Designing a minibinder for a Complex 1 LYR protein

The target is a Complex 1 LYR protein domain-containing protein from Bilateria.

Target sequence: MSNPTLRFKVKQLYKTLLHLGKDYPKGAEYFRSHLHKAFVRQKDVTDVKEIEMLIVRGEFIVKELEALYMLKKYREMKKRYYDTKMKPLISDGKK

Starting binder sequence: MPSEEEERMYEELLRRVELLRKDPEAFDAYVRKQFNLMFLGEDEDTLDMFYDMRLEELHAGGMSEEEAERLARRAKRIARRILKEES

Backbone model:
């Protein structure tokens, strides 16, 4: 049995991760390089259950990056509007 | 202005990060859970990405850069141990 649906999902996952990597903290090229290595390492995997697990893990990373980017945006917005109230930023920090 | 959902998510992050900062057992359990969900490979690149994501999460949740780096390094050590146990 061919698994064209799984191959399509893997390709879409790669494209989604590549897009999300543009905002990665260490930069788009850093993320792209690591993503490429991870996918090349898995290139020859043919076992359906292994491929499905890799897809699930990749989808988790997508959700984690999306949540991280949203929270960073929220923090920047809050910092912009409430800067004086946020100036002693961390209770056990340098204040 | 942030939506009610965005505000709720941020408040949950703040609570989680405070717990993780003060309770080493909770921190270690959270890290094991997160790494098992993210595990894509067995190399230093995977560990570096895990470190990066933990660092940004802790910092976004209000932890200082210095403390977030210290705990992210602990998270990376735990992840490395998981990889050894699975090999």
């Amino acid at each position: 049995m061919s698994n064209p649906t799984l191959r399509f999902k893997v390709k879409q996952l790669y494209k989604t991760l590549l897009h999300l990597g543009k905002d990665y903290p260490k930069g788009a090229e850093y993320f792209r390089s690591h993503l490429h290595k991870a996918f090349v390492r898995q290139k020859d995997v043919t076992d359906v259950k292994e491929i499905e697990m890799l897809i699930v893990r990749g989808e988790f990373i997508v959700k984690e990056l999306e949540a991280l980017y949203m929270l960073k945006k929220y923090r920047e917005m809050k910092k912009r509007y409430y800067d004086t109230k946020m100036k002693p930023l961390i209770s056990d920090g340098k204040k | 202005m942030p939506s009610e959902e965005e505000e709720r998510m941020y408040e949950e992050l703040l609570r989680r990060v405070e717990l993780l900062r003060k309770d080493p057992e909770a921190f270690d359990a959270y890290v094991r859970k997160q790494f098992n969900l993210m595990f894509l490979g067995e190399d230093e690149d995977t560990l570096d990405m895990f470190y990066d994501m933990r660092l940004e999460e802790l910092h976004a949740g209000g932890m200082s850069e210095e403390e977030a780096e210290r705990l992210a390094r602990r998270a990376k050590r735990i992840a490395r141990r998981i990889l050894k146990e699975e090999s």

All structures and binding outcomes here are computed estimates, and none has been measured.

Round 1. Problem: In the starting binder, M53 rests against target E64 and L65, and H59 hydrogen-bonds to target R75. What happens to binding in the M53R/H59I variant? Solution: It likely goes down. No reliable binding pose emerges, so the new contacts are unknown. Burying a charge at position 53 may be costly, but this round cannot separate the swaps.

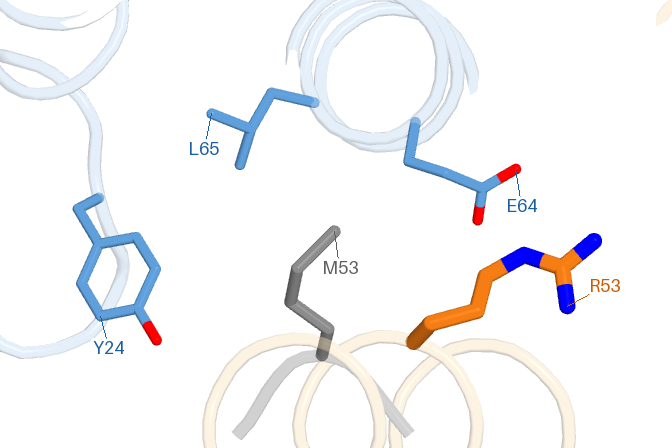
M53R overlaid on the earlier pose near target Y24, E64 and L65, with the old side chain gray, the new one orange and target residues blue. In every panel, a dashed line is a polar contact in that particular model; a bond that most other predictions lack is treated as absent in the text.

Round 2. Problem: Binder Y10, in helix 1, lies against target L71 and Y74. Determine whether binding rises after Y10R. Solution: No, it is predicted to fall. The model cannot place this variant with confidence. Charged arginine probably suits this largely nonpolar patch poorly.

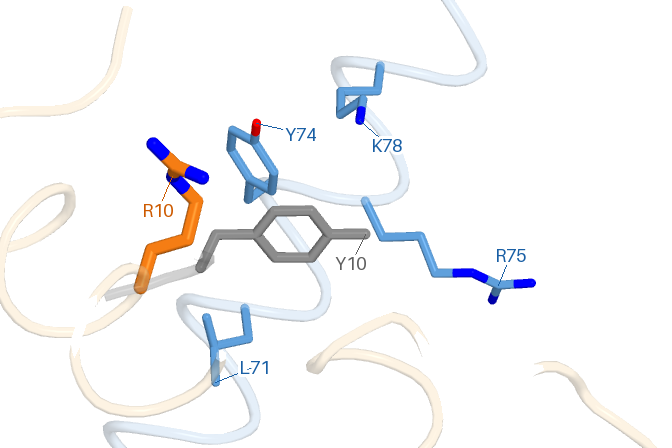
Y10R with target L71, Y74, R75 and K78.

Round 3. Problem: Binder E7 touches target Y74. True or false: relative to the current lead, still the starting design, E7D would favor binding. Solution: False; predicted binding is about the same. The shorter D7 hydrogen-bonds to that tyrosine, apparently an even trade.

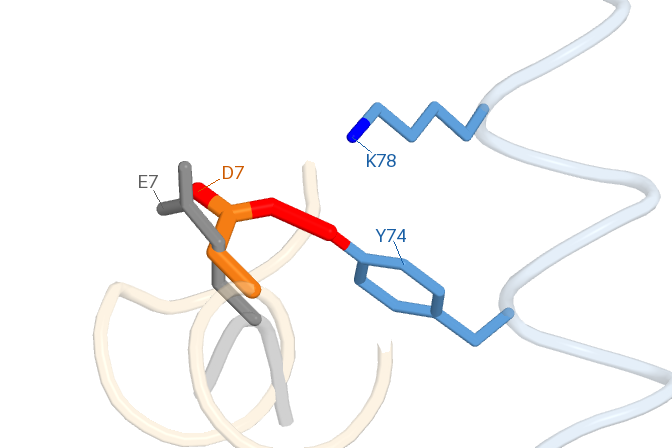
E7D with target Y74 and K78.

Round 4. Problem: Binder H59 leans on target R75 and makes backbone and side-chain hydrogen bonds with it. What happens to binding with H59I alone? Solution: It likely stays put. I59 only grazes R75, and binder F39 stops packing against target R57. The histidine seems dispensable, which points to M53R as the main liability in round 1.

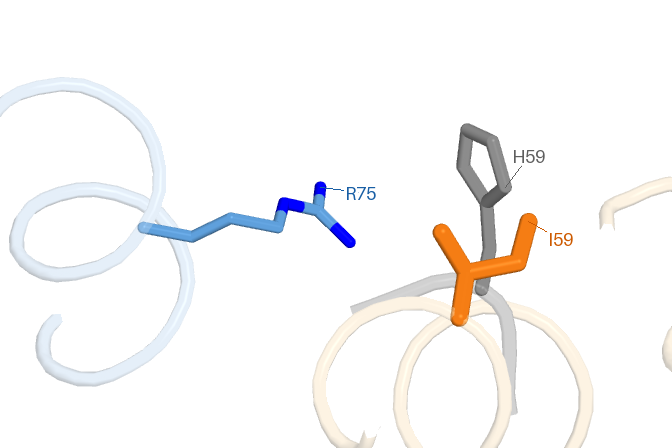
H59I with target R75.

Round 5. Problem: Binder E57, in helix 3, just brushes target L68. Determine whether binding rises after E57Y. Solution: No, it stays flat in the prediction. Binder Y57 and A60 now meet target L71, but hydrogen bonds to target H34 and Y24 disappear, perhaps cancelling the gain.

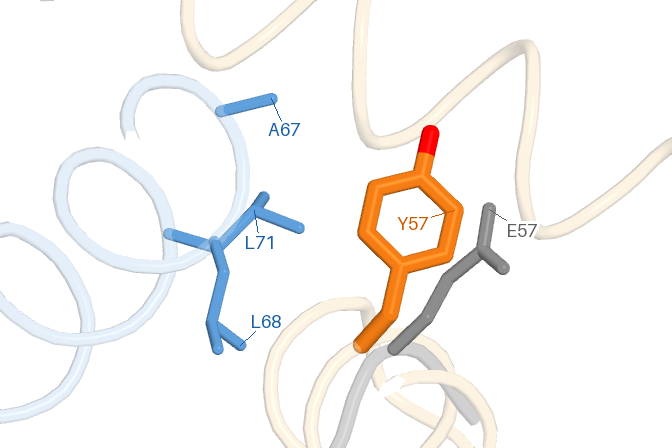
E57Y with target A67, L68 and L71.

Round 6. Problem: Binder M49, in helix 3, nestles against target F31 and H34. True or false: M49Q would favor binding. Solution: False; it is expected to disfavor binding. No dependable pose results. Glutamine is similar in size but polar, so these rings probably prefer a greasier partner.

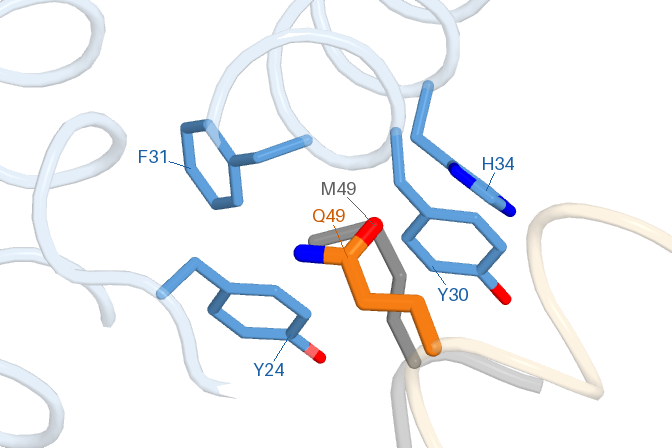
M49Q with target Y24, Y30, F31 and H34.

Round 7. Problem: Binder E6 lies along target M70 and Y74, while binder D52 hydrogen-bonds to target Y24 and forms a salt bridge with target K26. What happens to binding in the E6F/D52T variant? Solution: It likely stays put. F6 keeps the same partners, and T52 touches target Y24 and P25. Binder D48 takes over the salt bridge, which may cushion the loss of the aspartate.

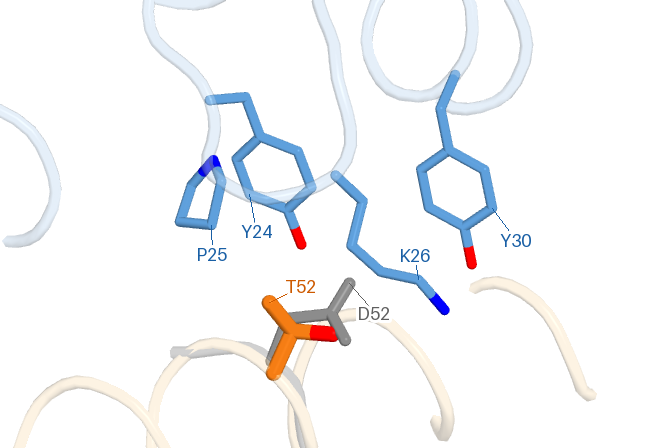
D52T with target Y24, P25, K26 and Y30.

Round 8. Problem: Binder F39, in the loop after helix 2, contacts target R57 through packing and a backbone hydrogen bond. Determine whether binding rises after F39R. Solution: Yes, predicted binding rises sharply, and this variant becomes the current lead. R39 keeps both contacts despite bringing like charges together, so its own contacts do not explain the gain. The loop may settle better: binder N36 adds a backbone hydrogen bond to target R57, and binder L40 reaches target A38.

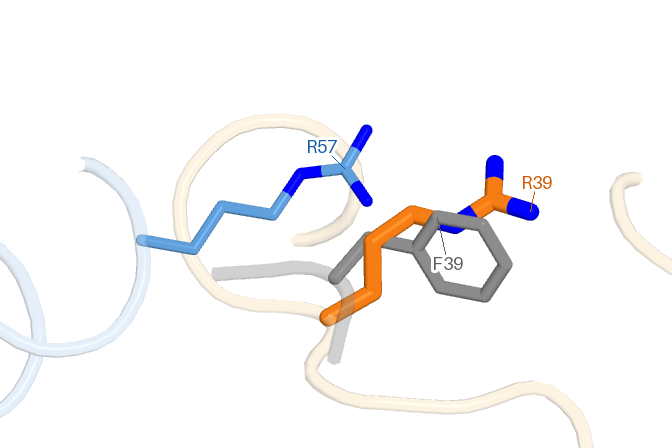
F39R with target R57.

Round 9. Problem: Binder L40, in the same loop, tucks among target A38, R57 and I61. True or false: relative to the current lead, L40R would favor binding. Solution: False; it is predicted to disfavor binding strongly. R40 finds no stable partner, and binder N36 loses its bond to target R57. A charge probably cannot occupy this mostly hydrophobic pocket, leaving the loop without its anchor.

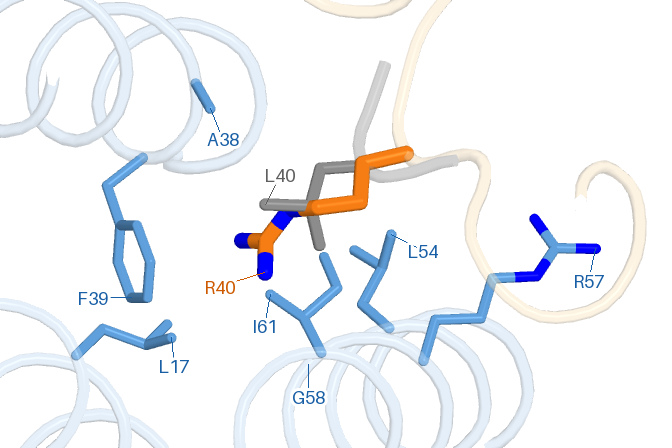
L40R with target A38, F39, L54, R57 and I61.

Round 10. Problem: Binder Y10 touches target L71, Y74 and R75, and binder L40 meets target A38, R57 and I61. What happens to binding in the Y10I/L40M variant? Solution: It likely stays put. I10 contacts target M70 and Y74, while M40 contacts target F39, L54, R57 and I61. Both sites appear to accept another hydrophobic residue, though the swaps could offset each other.

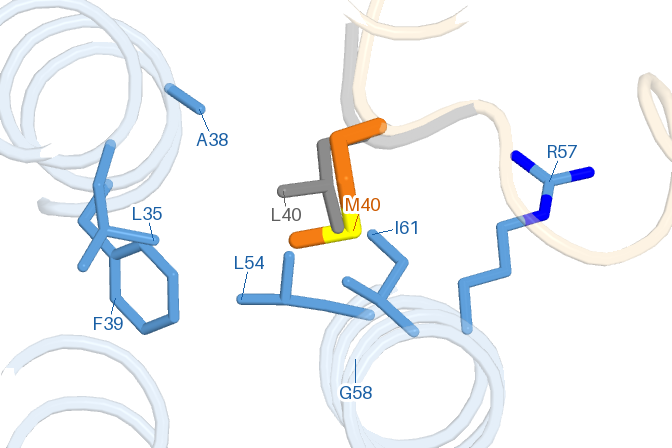
L40M with target A38, F39, L54, R57 and I61.

Round 11. Problem: In helix 2, binder Q34 and L37 both touch target F60, and Q34 hydrogen-bonds to target E64. Determine whether binding rises after Q34Y/L37W. Solution: No, computed binding falls. Both rings still touch F60, with Y34 also against target E64 and W37 against target V56. However, the hydrogen bond to E64 is gone, as is the backbone bond from binder R39 to target R57. The combined bulk may displace these polar contacts.

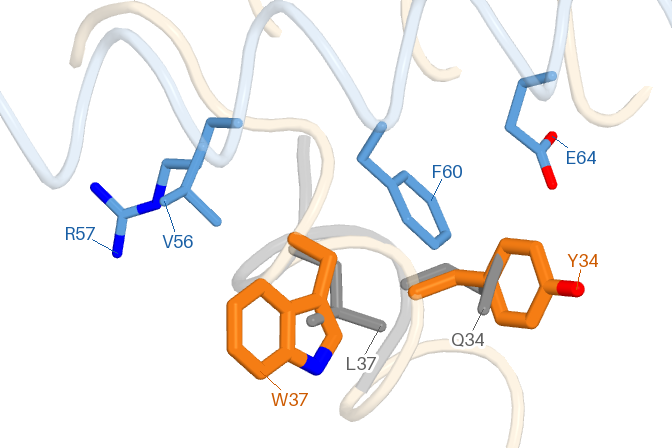
Q34Y/L37W with target V56, R57, F60 and E64.

Round 12. Problem: Binder D43 forms a salt bridge with target R41, and binder E56 rests on target P25 and L68. True or false: D43S/E56R would favor binding. Solution: False; it is expected to disfavor binding. S43 offers R41 only a hydrogen bond, R56 keeps the same neighbors, and binder D52 loses its salt bridge to target K26. Losing negative charge near these basic residues plausibly hurts, but neither swap is tested alone.

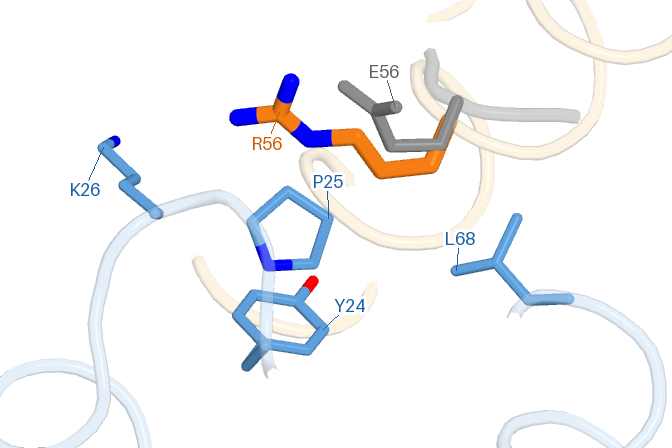
E56R with target Y24, P25, K26 and L68.

Round 13. Problem: In the current lead, binder M49 presses against target F31. What happens to binding in the M49E variant? Solution: It likely goes down. E49 leaves F31 and only skims target Y24. As with glutamine, a polar group seems a poor match for this aromatic patch.

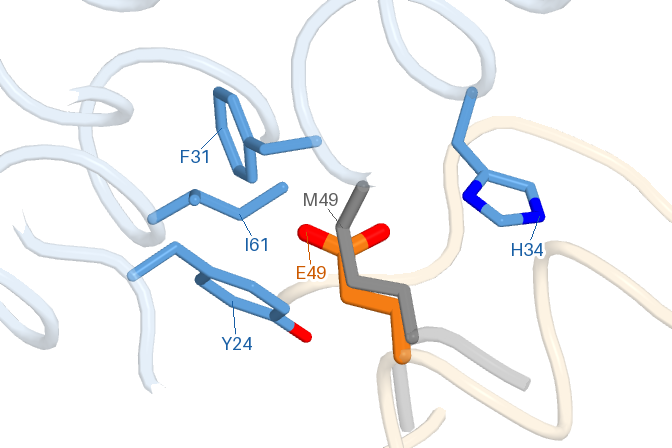
M49E with target Y24, F31, H34 and I61.

Round 14. Problem: Binder E7 still sits against target Y74. Determine whether binding rises after E7S. Solution: No, it is predicted to stay flat. S7 touches the tyrosine and hydrogen-bonds to it. Together with E7D, this suggests that neither length nor charge matters much here.

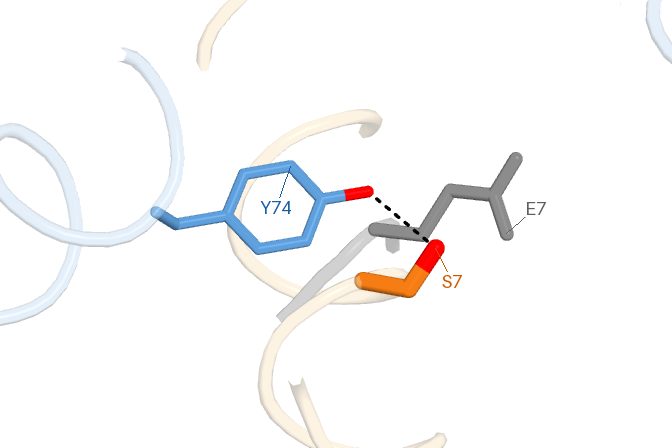
E7S with target Y74.

Round 15. Problem: Binder D45 touches target H34 and forms a salt bridge with target K37, while binder A60 scarcely reaches target L68 and R75. True or false: relative to the current lead, D45E/A60I would favor binding. Solution: True; predicted binding improves, and both swaps join F39R in the current lead. E45 keeps its contacts and also lies along K37, I60 fits against target L68, L71 and K72, and binder D48 gains a hydrogen bond to target H34. Fuller packing at both ends of helix 3 may explain the gain, though each swap's share is unknown.

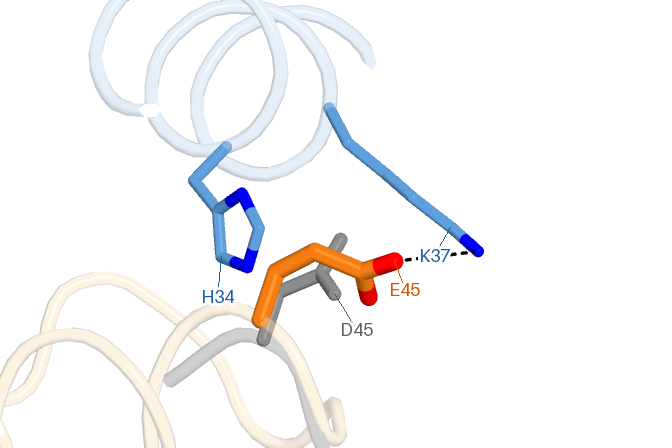
D45E with target H34 and K37.

Round 16. Problem: Binder E42, in the loop, has no lasting target contact, and binder H59 makes a backbone hydrogen bond to target R75. What happens to binding in the E42G/H59I variant? Solution: It likely stays put, so neither swap is kept. G42 also lacks a partner, and I59 preserves the backbone bond. Neither original side chain seems to contribute much.

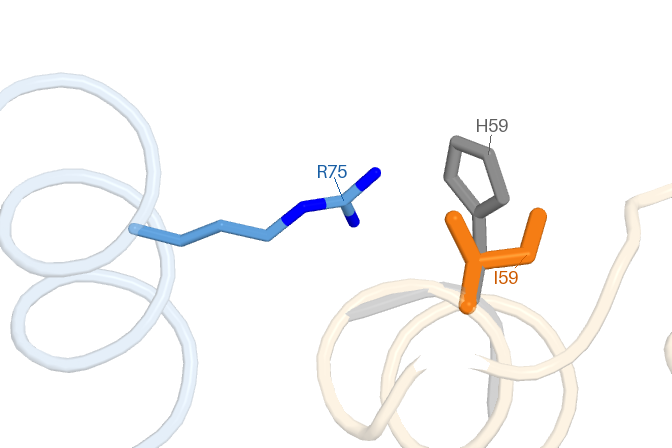
H59I with target R75.

The best design overall carries F39R/D45E/A60I and is predicted to bind far better than the start.

Final binder sequence: MPSEEEERMYEELLRRVELLRKDPEAFDAYVRKQFNLMRLGEDEETLDMFYDMRLEELHIGGMSEEEAERLARRAKRIARRILKEES

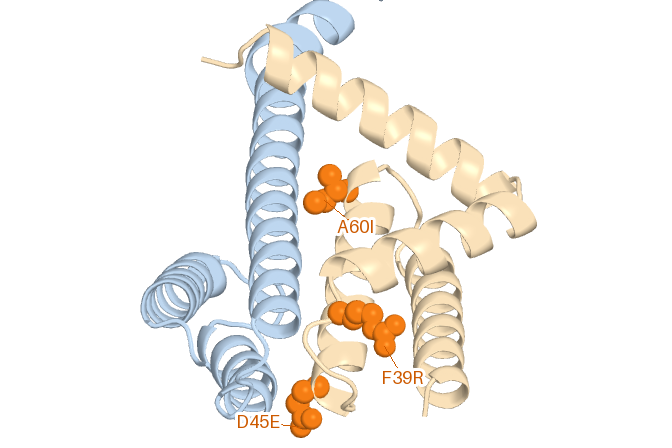
The whole final complex, with the target pale blue, the binder pale orange and the F39R/D45E/A60I side chains as orange spheres.

The predictions favor a binder that covers the target's helices with uncharged, hydrophobic side chains. Binder position 40 suits leucine, or probably methionine, in the pocket by target F39 and I61. Binder M49 covers target F31, binder M53 lies by target L65, and tyrosine or perhaps isoleucine at binder position 10 meets target Y74. Arginine is disfavored at 10, 40 and probably 53, as are glutamine and glutamate at 49.

Around this core, the predictions strongly favor arginine over phenylalanine at binder position 39. They also favor the combination of binder E45, facing target K37, and binder I60, against target L68 and L71. They argue against bulky rings at binder positions 34 and 37 together, and against replacing both acids through D43S/E56R. Binder positions 7, 57 and 59 tolerate the swaps tried, so the side chains most worth preserving appear to be the hydrophobic anchors and the loop's R39.